# Study Guide: A Nanobody Against a KTSC Domain-Containing Protein

Target, KTSC domain-containing protein from Sphingomonadales (possibly one domain of it): MRAAKLNSSAIARILYDDEARTLSIWFHGSGRYVYFDVPREVFDSLRDAPSAGLYFRDKVKGRYRCISDPDRKRFRPADAA

Starting nanobody, numbered sequentially along the chain: QVKLQESGGGLVQPGGSLRLSCASSVPIFRDTAFGWYRQAPGKQRELVAGIQPDGRTNYADSVKGRFTISRDDAKNTVFLQMNSLTTEDTAVYYCNAAYLLGGLPYQYWGQGTQVTVSS

Here is the predicted structure of the unmutated complex.
């Protein structure tokens, strides 16, 4: 599992599961979204982007299937275990 | 355990149409996302079309405007309507179901159905 806290007005945290190939995103003011079948390079680029919100809009949003998990409103250490 | 079975593949001429079906062995849950993927020989598997639990859809740029994903929850079936086919659409097409259980991601794959676009 690879986790990062972002300095972004839109995105608080991201988590990548290499085995499942899933990207979890915690947006400010909402819960977790899980994006399926995401290349690790997309996680790396989102982590390092000058604007994570713009990168998400341009390269992630609408390109991968996702499921909302609204009951998981914040990242917890167990999520990365 | 979810089991998925694809059908509707076959041989078609360029410019033609096919409709793929994916039947689920269990009732489709309202919070399940579905996708159609394809893999051509020597290429990586790619997402062609996805449909979210809320009905929102997404498409690969290469098929946008030509392909339509839909779901019929009463029939536990997901469809892919493929129009204006070209030889570049030749691939094995796979249905995929994804959901969360206890916050953990799960995915299930069908066996695939061959689509061949050739004159």
């Amino acid at each position: 599992m690879r986790a990062a806290k972002l300095n972004s007005s839109a995105i608080a945290r991201i988590l990548y599961d290499d085995e499942a190939r899933t990207l979890s995103i915690w947006f400010h003011g909402s819960g977790r979204y899980v994006y399926f079948d995401v290349p690790r390079e997309v996680f790396d680029s989102l982590r390092d982007a000058p604007s994570a919100g713009l990168y998400f809009r341009d390269k992630v949003k609408g390109r991968y299937r996702c499921i909302s998990d609204p009951d998981r409103k914040r990242f917890r250490p167990a999520d990365a275990a | 355990q979810v089991k998925l079975q694809e059908s509707g593949g076959g041989l078609v001429q360029p410019g033609g149409s096919l409709r793929l079906s994916c039947a689920s062995s269990v009732p489709i849950f309202r919070d399940t996302a579905f996708g159609w993927y394809r893999q051509a020989p020597g290429k990586q598997r790619e997402l062609v079309a996805g449909i979210q639990p809320d009905g929102r859809t997404n498409y690969a740029d290469s098929v946008k405007g030509r392909f339509t994903i839909s779901r019929d929850d009463a029939k536990n079936t997901v469809f892919l309507q493929m129009n204006s086919l070209t030889t570049e659409d030749t691939a094995v097409y796979y249905c995929n179901a994804a959901y969360l259980l206890g916050g953990l991601p799960y995915q299930y794959w069908g066996q695939g159905t061959q689509v061949t676009v050739s004159s």

Every structure and every outcome below is a structure prediction model's opinion of the interface; nothing here was measured in a laboratory.

## Step 1: A97D

Q: Does the A97D variant weaken or strengthen the association of the binder with the target?

A: Weakens it, by a large margin in the prediction, so A97 stays. The binder's A97 sits in CDR3 between N96, which hydrogen-bonds to the target's R65, and A98, which lies against the target's F36. A97 itself only grazes R65. With D97 the model finds no reliable placement for the binder. An acid near an arginine sounds attractive, but this snug spot probably suits a small, uncharged side chain better.

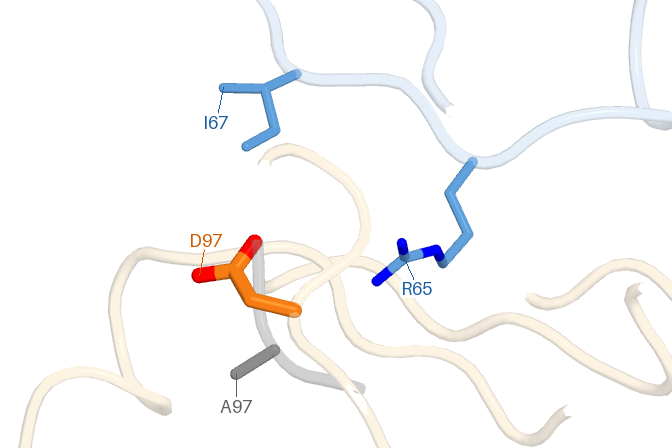
Close-up of A97D laid onto the earlier design's pose, with the old side chain gray, the new one orange, and the target's R65 and I67 blue. Only one of the repeated predictions is pictured each time, with dashes for its possible hydrogen bonds; a bond that most other predictions lack is treated as absent in the text.

## Step 2: Y106I

Q: After Y106I, does the binder bind the target more or less avidly than the best design so far?

A: Less avidly, it seems from the prediction, and the swap is dropped. Y106, in CDR3, only brushes the target's F36, yet with I106 the modelled complex no longer settles. So slight a contact explains little. One possibility is that the position needs a side chain with a polar group, which tyrosine has and isoleucine lacks.

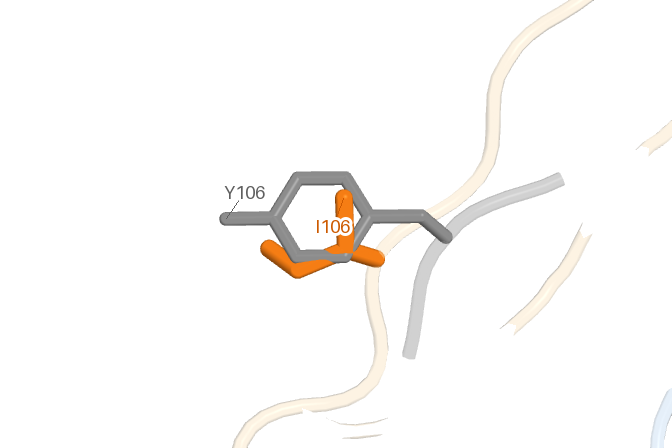
Close-up of Y106I, old side chain gray and new one orange, with no target residue close enough to be drawn.

## Step 3: L100P

Q: Is the L100P variant going to bind the target worse?

A: Yes, much worse, according to the prediction, so L100 stays. This CDR3 leucine nestles against the target's V34, I67 and D69, a largely greasy patch that suits it. With P100 the model offers no dependable pose. Proline is smaller and more rigid, so it probably fills the patch less well and may disturb the loop's shape.

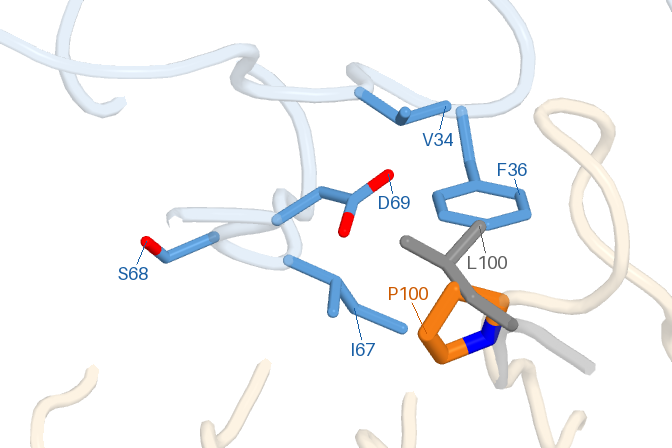
Close-up of L100P laid onto the earlier design's pose, old side chain gray and new one orange, with the target's V34, F36, I67, S68 and D69 in blue.

## Step 4: R56G

Q: Should R56G be avoided?

A: No, it is predicted to boost binding by a large margin, and G56 is carried forward. R56, in CDR2, merely skims the target's C66, and G56 has no lasting contact at all. Two contacts elsewhere also vanish: Q52's hydrogen bond to the backbone of C66, and Q107's contact with F36. The gain therefore can't be read from the contacts. A likely reason is charge: this face of the target holds several arginines, including R63 and R65, which an arginine on the binder would repel.

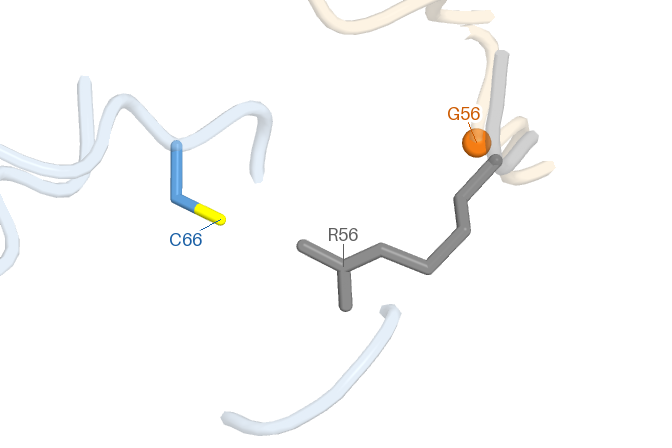
Close-up of R56G, old side chain gray and new one orange, with the target's C66 in blue.

## Step 5: G35T

Q: Does the G35T variant weaken or strengthen the association of the binder with the target?

A: Weakens it, and the predicted drop is large, so G35 stays. This CDR1 glycine comes just within reach of the target's R65. Once T35 takes its place, the model can't place the binder with any confidence. Glycine has no side chain, so there may simply be no room here for one.

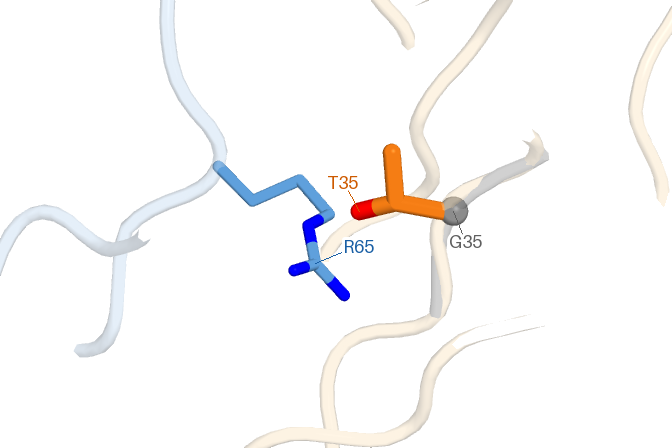
Close-up of G35T laid onto the earlier design's pose, old side chain gray and new one orange, with the target's R65 in blue.

## Step 6: Y99R and G103Q

Q: After Y99R and G103Q together, does the binder bind the target more or less avidly?

A: Much less avidly, the prediction suggests, and neither swap is kept. Both positions are in CDR3. R99 grazes the target's F36 and I67 just as Y99 did. At 103, the glycine's backbone hydrogen bond to the target's R32 disappears, and Q103 lies against R72 instead. Q107 regains its contact with F36, which evidently doesn't compensate. The lost hydrogen bond may contribute, but the pair was tested together, so neither swap can be blamed alone.

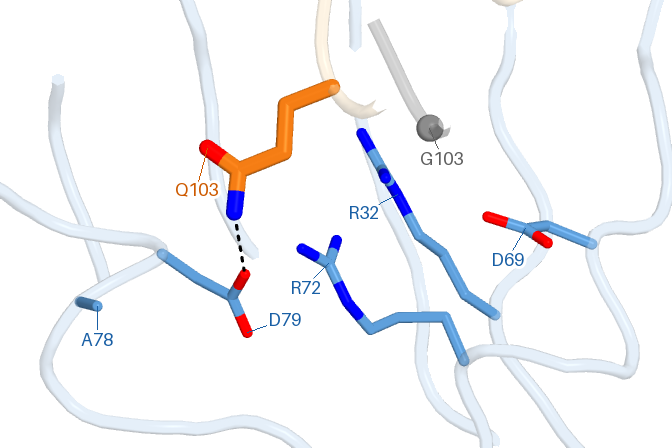
Close-up of G103Q, old side chain gray and new one orange, with the target's R32, D69, R72, A78 and D79 in blue.

## Step 7: A33P and Y106K

Q: Is the variant with A33P and Y106K going to bind the target worse?

A: No, about equally, by the model's estimate, so the best design so far stands unchanged. In CDR1, P33 still rests on the target's R65 and I67 but loses A33's backbone hydrogen bond to R65, as might be expected of proline. K106 grazes F36 as Y106 did. Elsewhere, L47 reaches D37, while Q52 and N58 gain hydrogen bonds to the backbones of C66 and R63; P53 leaves I67 and N96 no longer lies against R65. These gains and losses may roughly cancel.

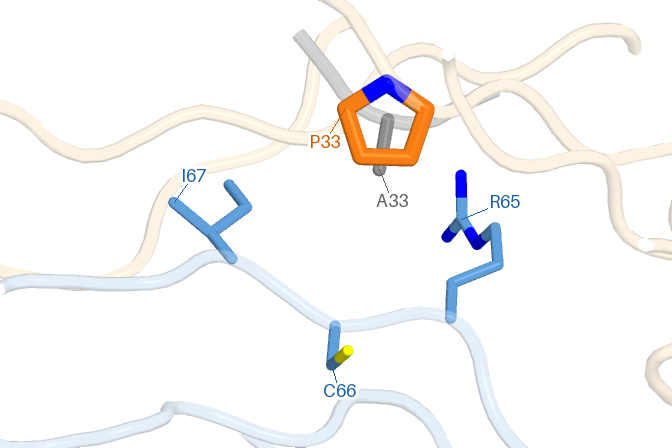
Close-up of A33P, old side chain gray and new one orange, with the target's R65, C66 and I67 in blue.

## Step 8: A33T and Y99W

Q: Should A33T and Y99W be avoided as a pair?

A: Yes, predicted binding drops, and neither is carried forward. T33 keeps the backbone hydrogen bond to the target's R65 and the contacts with R65 and I67, and adds F36. W99 still skims I67 but no longer F36, and Q107 loses its hydrogen bond to R65. That loss may matter, though the pair doesn't show which swap is responsible.

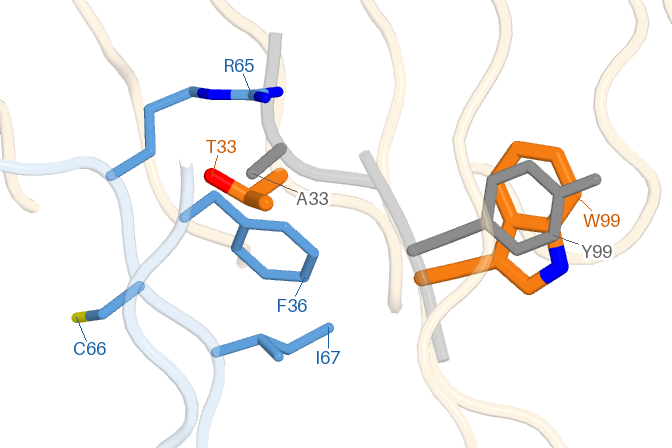
Close-up of A33T and Y99W, old side chains gray and new ones orange, with the target's F36, R65, C66 and I67 in blue.

## Step 9: T32A and Q52N

Q: Do T32A and Q52N together weaken or strengthen the association of the binder with the target?

A: They strengthen it, in the prediction, and both are carried forward. Residue 32, in CDR1, has no lasting target contact before or after. In CDR2, Q52 lies against the target's R65 and C66; N52 does too, and adds a hydrogen bond to the backbone of C66. N58 now meets R63 and Y64, and Q107 meets F36, while A33's backbone hydrogen bond and N96's packing, both with R65, are lost. The shorter amide at 52 probably fits better, but T32A's share remains unknown.

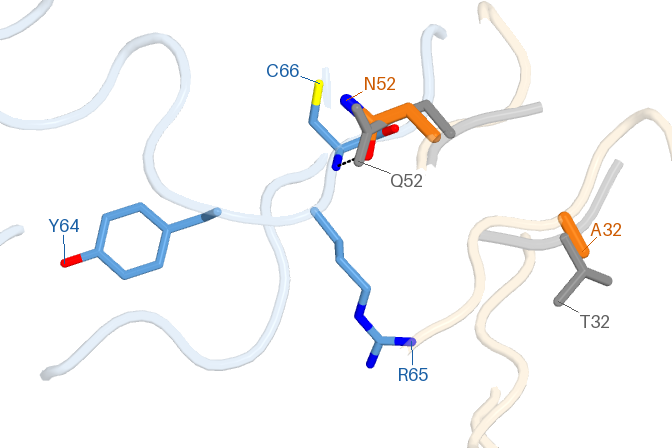
Close-up of Q52N and T32A, old side chains gray and new ones orange, with the target's Y64, R65 and C66 in blue.

## Step 10: G102S

Q: After G102S, does the binder bind the target more or less avidly?

A: Apparently neither; predicted binding looks unchanged, and G102 is retained. This CDR3 residue makes a hydrogen bond to the target's R72 through its backbone, and S102 makes the same one. Since the side chain isn't involved, a small addition such as serine's plausibly changes little.

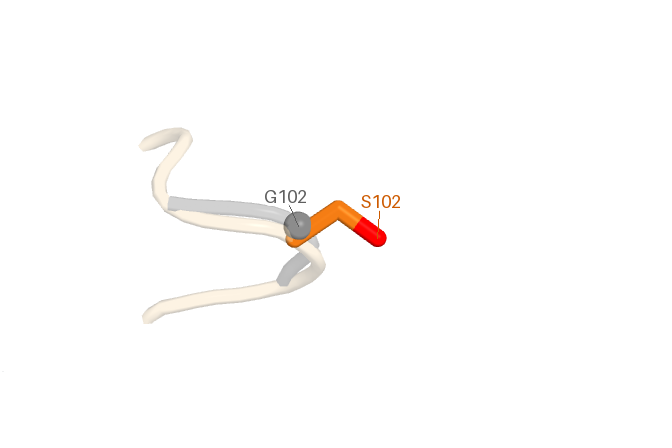
Close-up of G102S, old residue gray and new side chain orange, with no target residue close enough to be drawn.

## Step 11: A33L

Q: Is the A33L variant going to bind the target worse?

A: Yes, far worse, the model predicts, so A33 stays. Taken alone, L33 looks like a gain: it touches the target's F36, R65, C66 and I67, where A33 touches only R65 and I67. L47 gains R65 as well. But N52 loses everything it had, both its contacts with R65 and C66 and its hydrogen bond to C66's backbone. The bulkier leucine probably crowds N52 out.

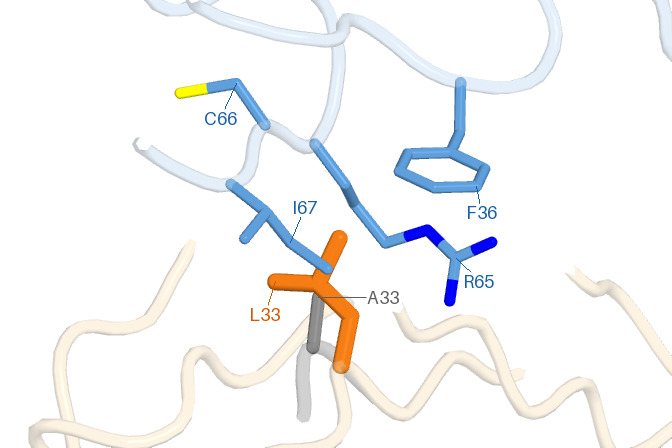
Close-up of A33L, old side chain gray and new one orange, with the target's F36, R65, C66 and I67 in blue.

## Step 12: L100R

Q: Should L100R be avoided?

A: Yes, predicted binding falls steeply, and L100 is kept. The leucine still sits against the target's V34, I67 and D69, and with R100 no trustworthy pose emerges. D69 might welcome a positive charge, but V34 and I67 offer it nothing. As with L100P, the likely problem is losing a greasy side chain that fits.

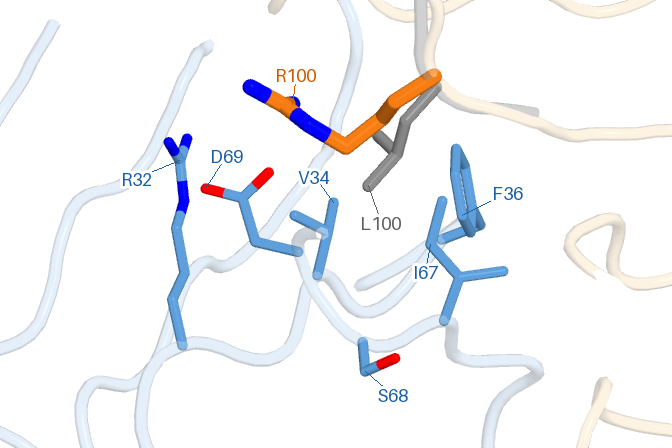
Close-up of L100R, old side chain gray and new one orange, with the target's R32, V34, F36, I67, S68 and D69 in blue.

## Step 13: G35Y

Q: Does the G35Y variant weaken or strengthen the association of the binder with the target?

A: Weakens it, with a large predicted loss, and the glycine remains. G35 just touches the target's R65, and Y35 leaves the model without a convincing complex. An aromatic ring could in principle stack on an arginine, but lack of space is the likelier story, as it was for threonine.

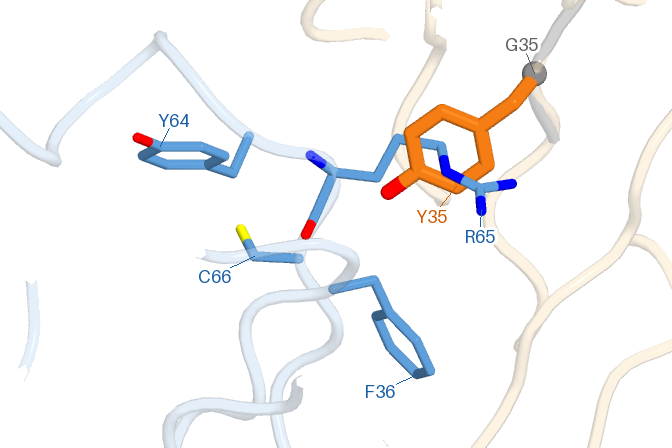
Close-up of G35Y laid onto the earlier design's pose, old residue gray and new side chain orange, with the target's F36, Y64, R65 and C66 in blue.

## Step 14: D31I

Q: After D31I, does the binder bind the target more or less avidly?

A: Less avidly, it seems from the prediction, so D31 stays. Both D31 and I31, in CDR1, only skim the target's I67, and A33 even regains its backbone hydrogen bond to R65. The contacts don't account for the drop. Losing a negative charge opposite an arginine-rich surface may be part of it.

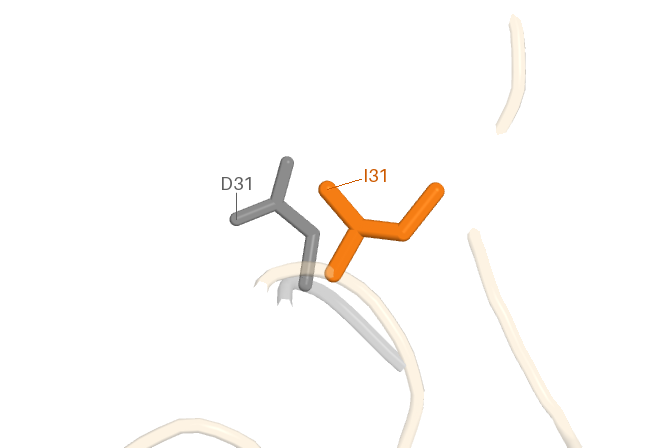
Close-up of D31I, old side chain gray and new one orange, with no target residue close enough to be drawn.

## Step 15: G35R

Q: Is the G35R variant going to bind the target worse?

A: Yes, much worse, by the model's reckoning, and G35 is kept. Again the glycine's slight touch on the target's R65 gives way to a complex the model can't resolve. Size is the probable obstacle, and here a positive charge facing R65 would add repulsion.

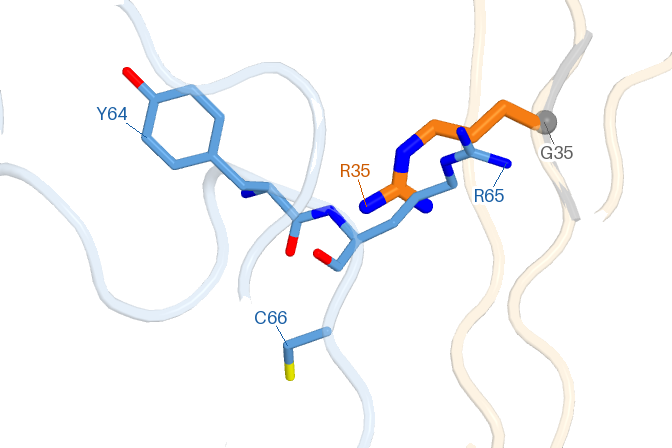
Close-up of G35R laid onto the earlier design's pose, old residue gray and new side chain orange, with the target's Y64, R65 and C66 in blue.

## Step 16: Q107T

Q: Should Q107T be avoided?

A: No, it is predicted to improve binding, and T107 is carried forward. Q107, late in CDR3, rests on the target's F36 and hydrogen-bonds to D37 and R65. T107 keeps only the F36 contact. Losing two hydrogen bonds doesn't explain a gain; perhaps the smaller, less polar threonine simply suits the spot beside F36 better.

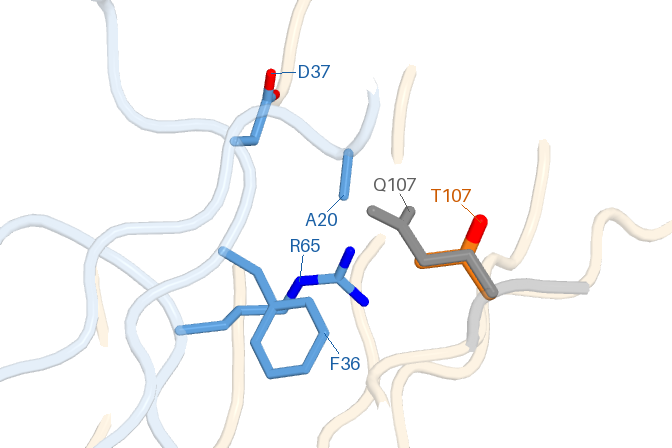
Close-up of Q107T, old side chain gray and new one orange, with the target's A20, F36, D37 and R65 in blue.

## Step 17: N58W

Q: Does the N58W variant weaken or strengthen the association of the binder with the target?

A: Weakens it, in the prediction, so N58 stays. This CDR2 asparagine lies against the target's R63 and Y64. W58 holds on to R63 and picks up G62 but loses Y64. Tryptophan is probably too bulky to settle where asparagine does.

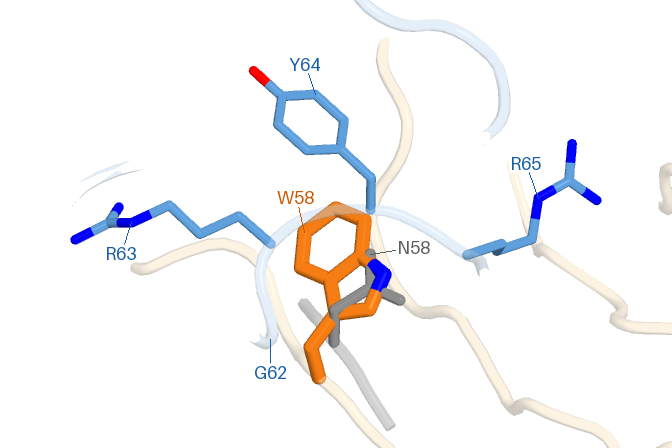
Close-up of N58W, old side chain gray and new one orange, with the target's G62, R63, Y64 and R65 in blue.

## Step 18: G50F

Q: After G50F, does the binder bind the target more or less avidly?

A: Apparently neither; the model sees no real change, and G50 is retained. At the start of CDR2, G50 only skims the target's R65, whereas F50 reaches R63, Y64 and R65. In exchange, N58 gives up R63 and Y64, though it gains a hydrogen bond to G62's backbone, and P53 leaves I67. The new ring seems to take over contacts rather than add to them.

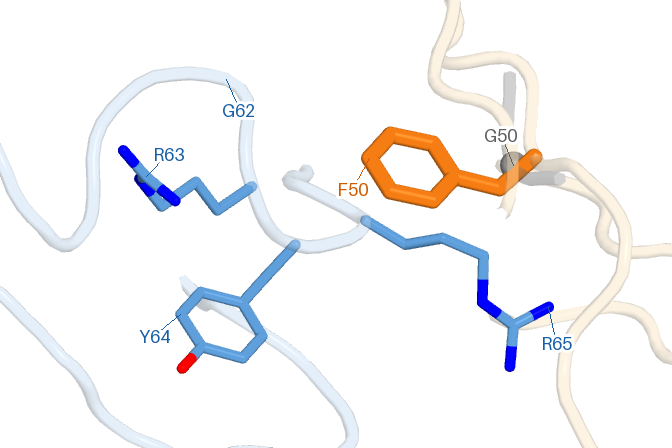
Close-up of G50F, old residue gray and new side chain orange, with the target's G62, R63, Y64 and R65 in blue.

## Step 19: L101I and L104T

Q: Is the variant with L101I and L104T going to bind the target worse?

A: No, about equally, as far as the prediction can tell, and neither swap is adopted. Both CDR3 positions lack a lasting target contact before and after, which fits the flat result.

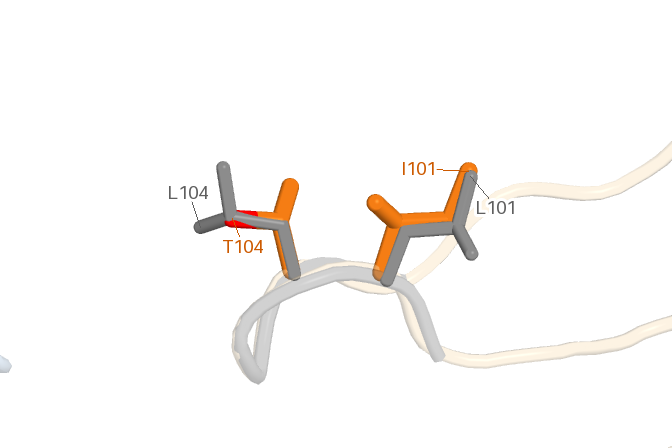
Close-up of L101I and L104T, old side chains gray and new ones orange, with no target residue close enough to be drawn.

## The Overall Best

The best design overall carries R56G, T32A, Q52N and Q107T, and is predicted to bind far better than the starting nanobody.

Final design: QVKLQESGGGLVQPGGSLRLSCASSVPIFRDAAFGWYRQAPGKQRELVAGINPDGGTNYADSVKGRFTISRDDAKNTVFLQMNSLTTEDTAVYYCNAAYLLGGLPYTYWGQGTQVTVSS

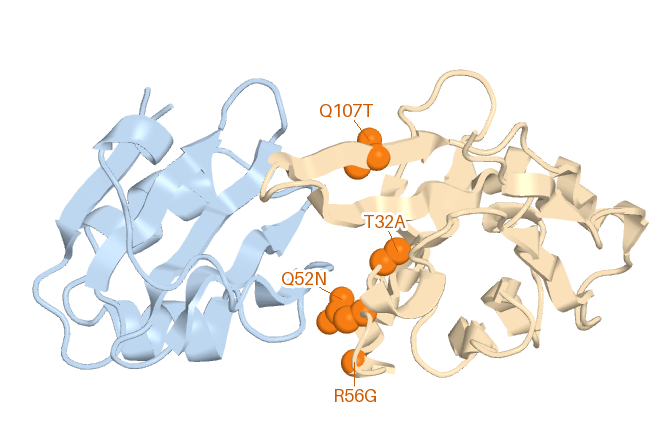
The whole final complex, with the target pale blue, the binder pale orange, and the side chains that differ from the start shown as orange spheres.

## What This Target Wants from a Binder

The predictions favor a greasy side chain at 100, where leucine meets the target's V34, I67 and D69; both proline and arginine cost heavily there. Near F36 they favor compact residues: A98, P105 and threonine at 107.

Around the target's R65, hydrogen bonds from Y37 and N96 hold the center, and N52 adds one to the backbone of C66. Next door, N58 suits R63 and Y64 better than tryptophan does.

Small residues matter where space looks short. Position 35 tolerates none of the three side chains tried, and aspartate fails at 97. At 33, alanine is the safe choice: leucine is costly, threonine came out worse alongside Y99W, and proline was neutral alongside Y106K. G103, with its backbone hydrogen bond to R32, is best left alone, though its only test was paired with Y99R.

Avoid adding positive charge facing this arginine-rich surface: removing R56 brought a large predicted gain, and keeping D31 looks wise. Finally, count contacts with caution. L33 gained several and lost badly, while T107 gave up two hydrogen bonds and came out ahead.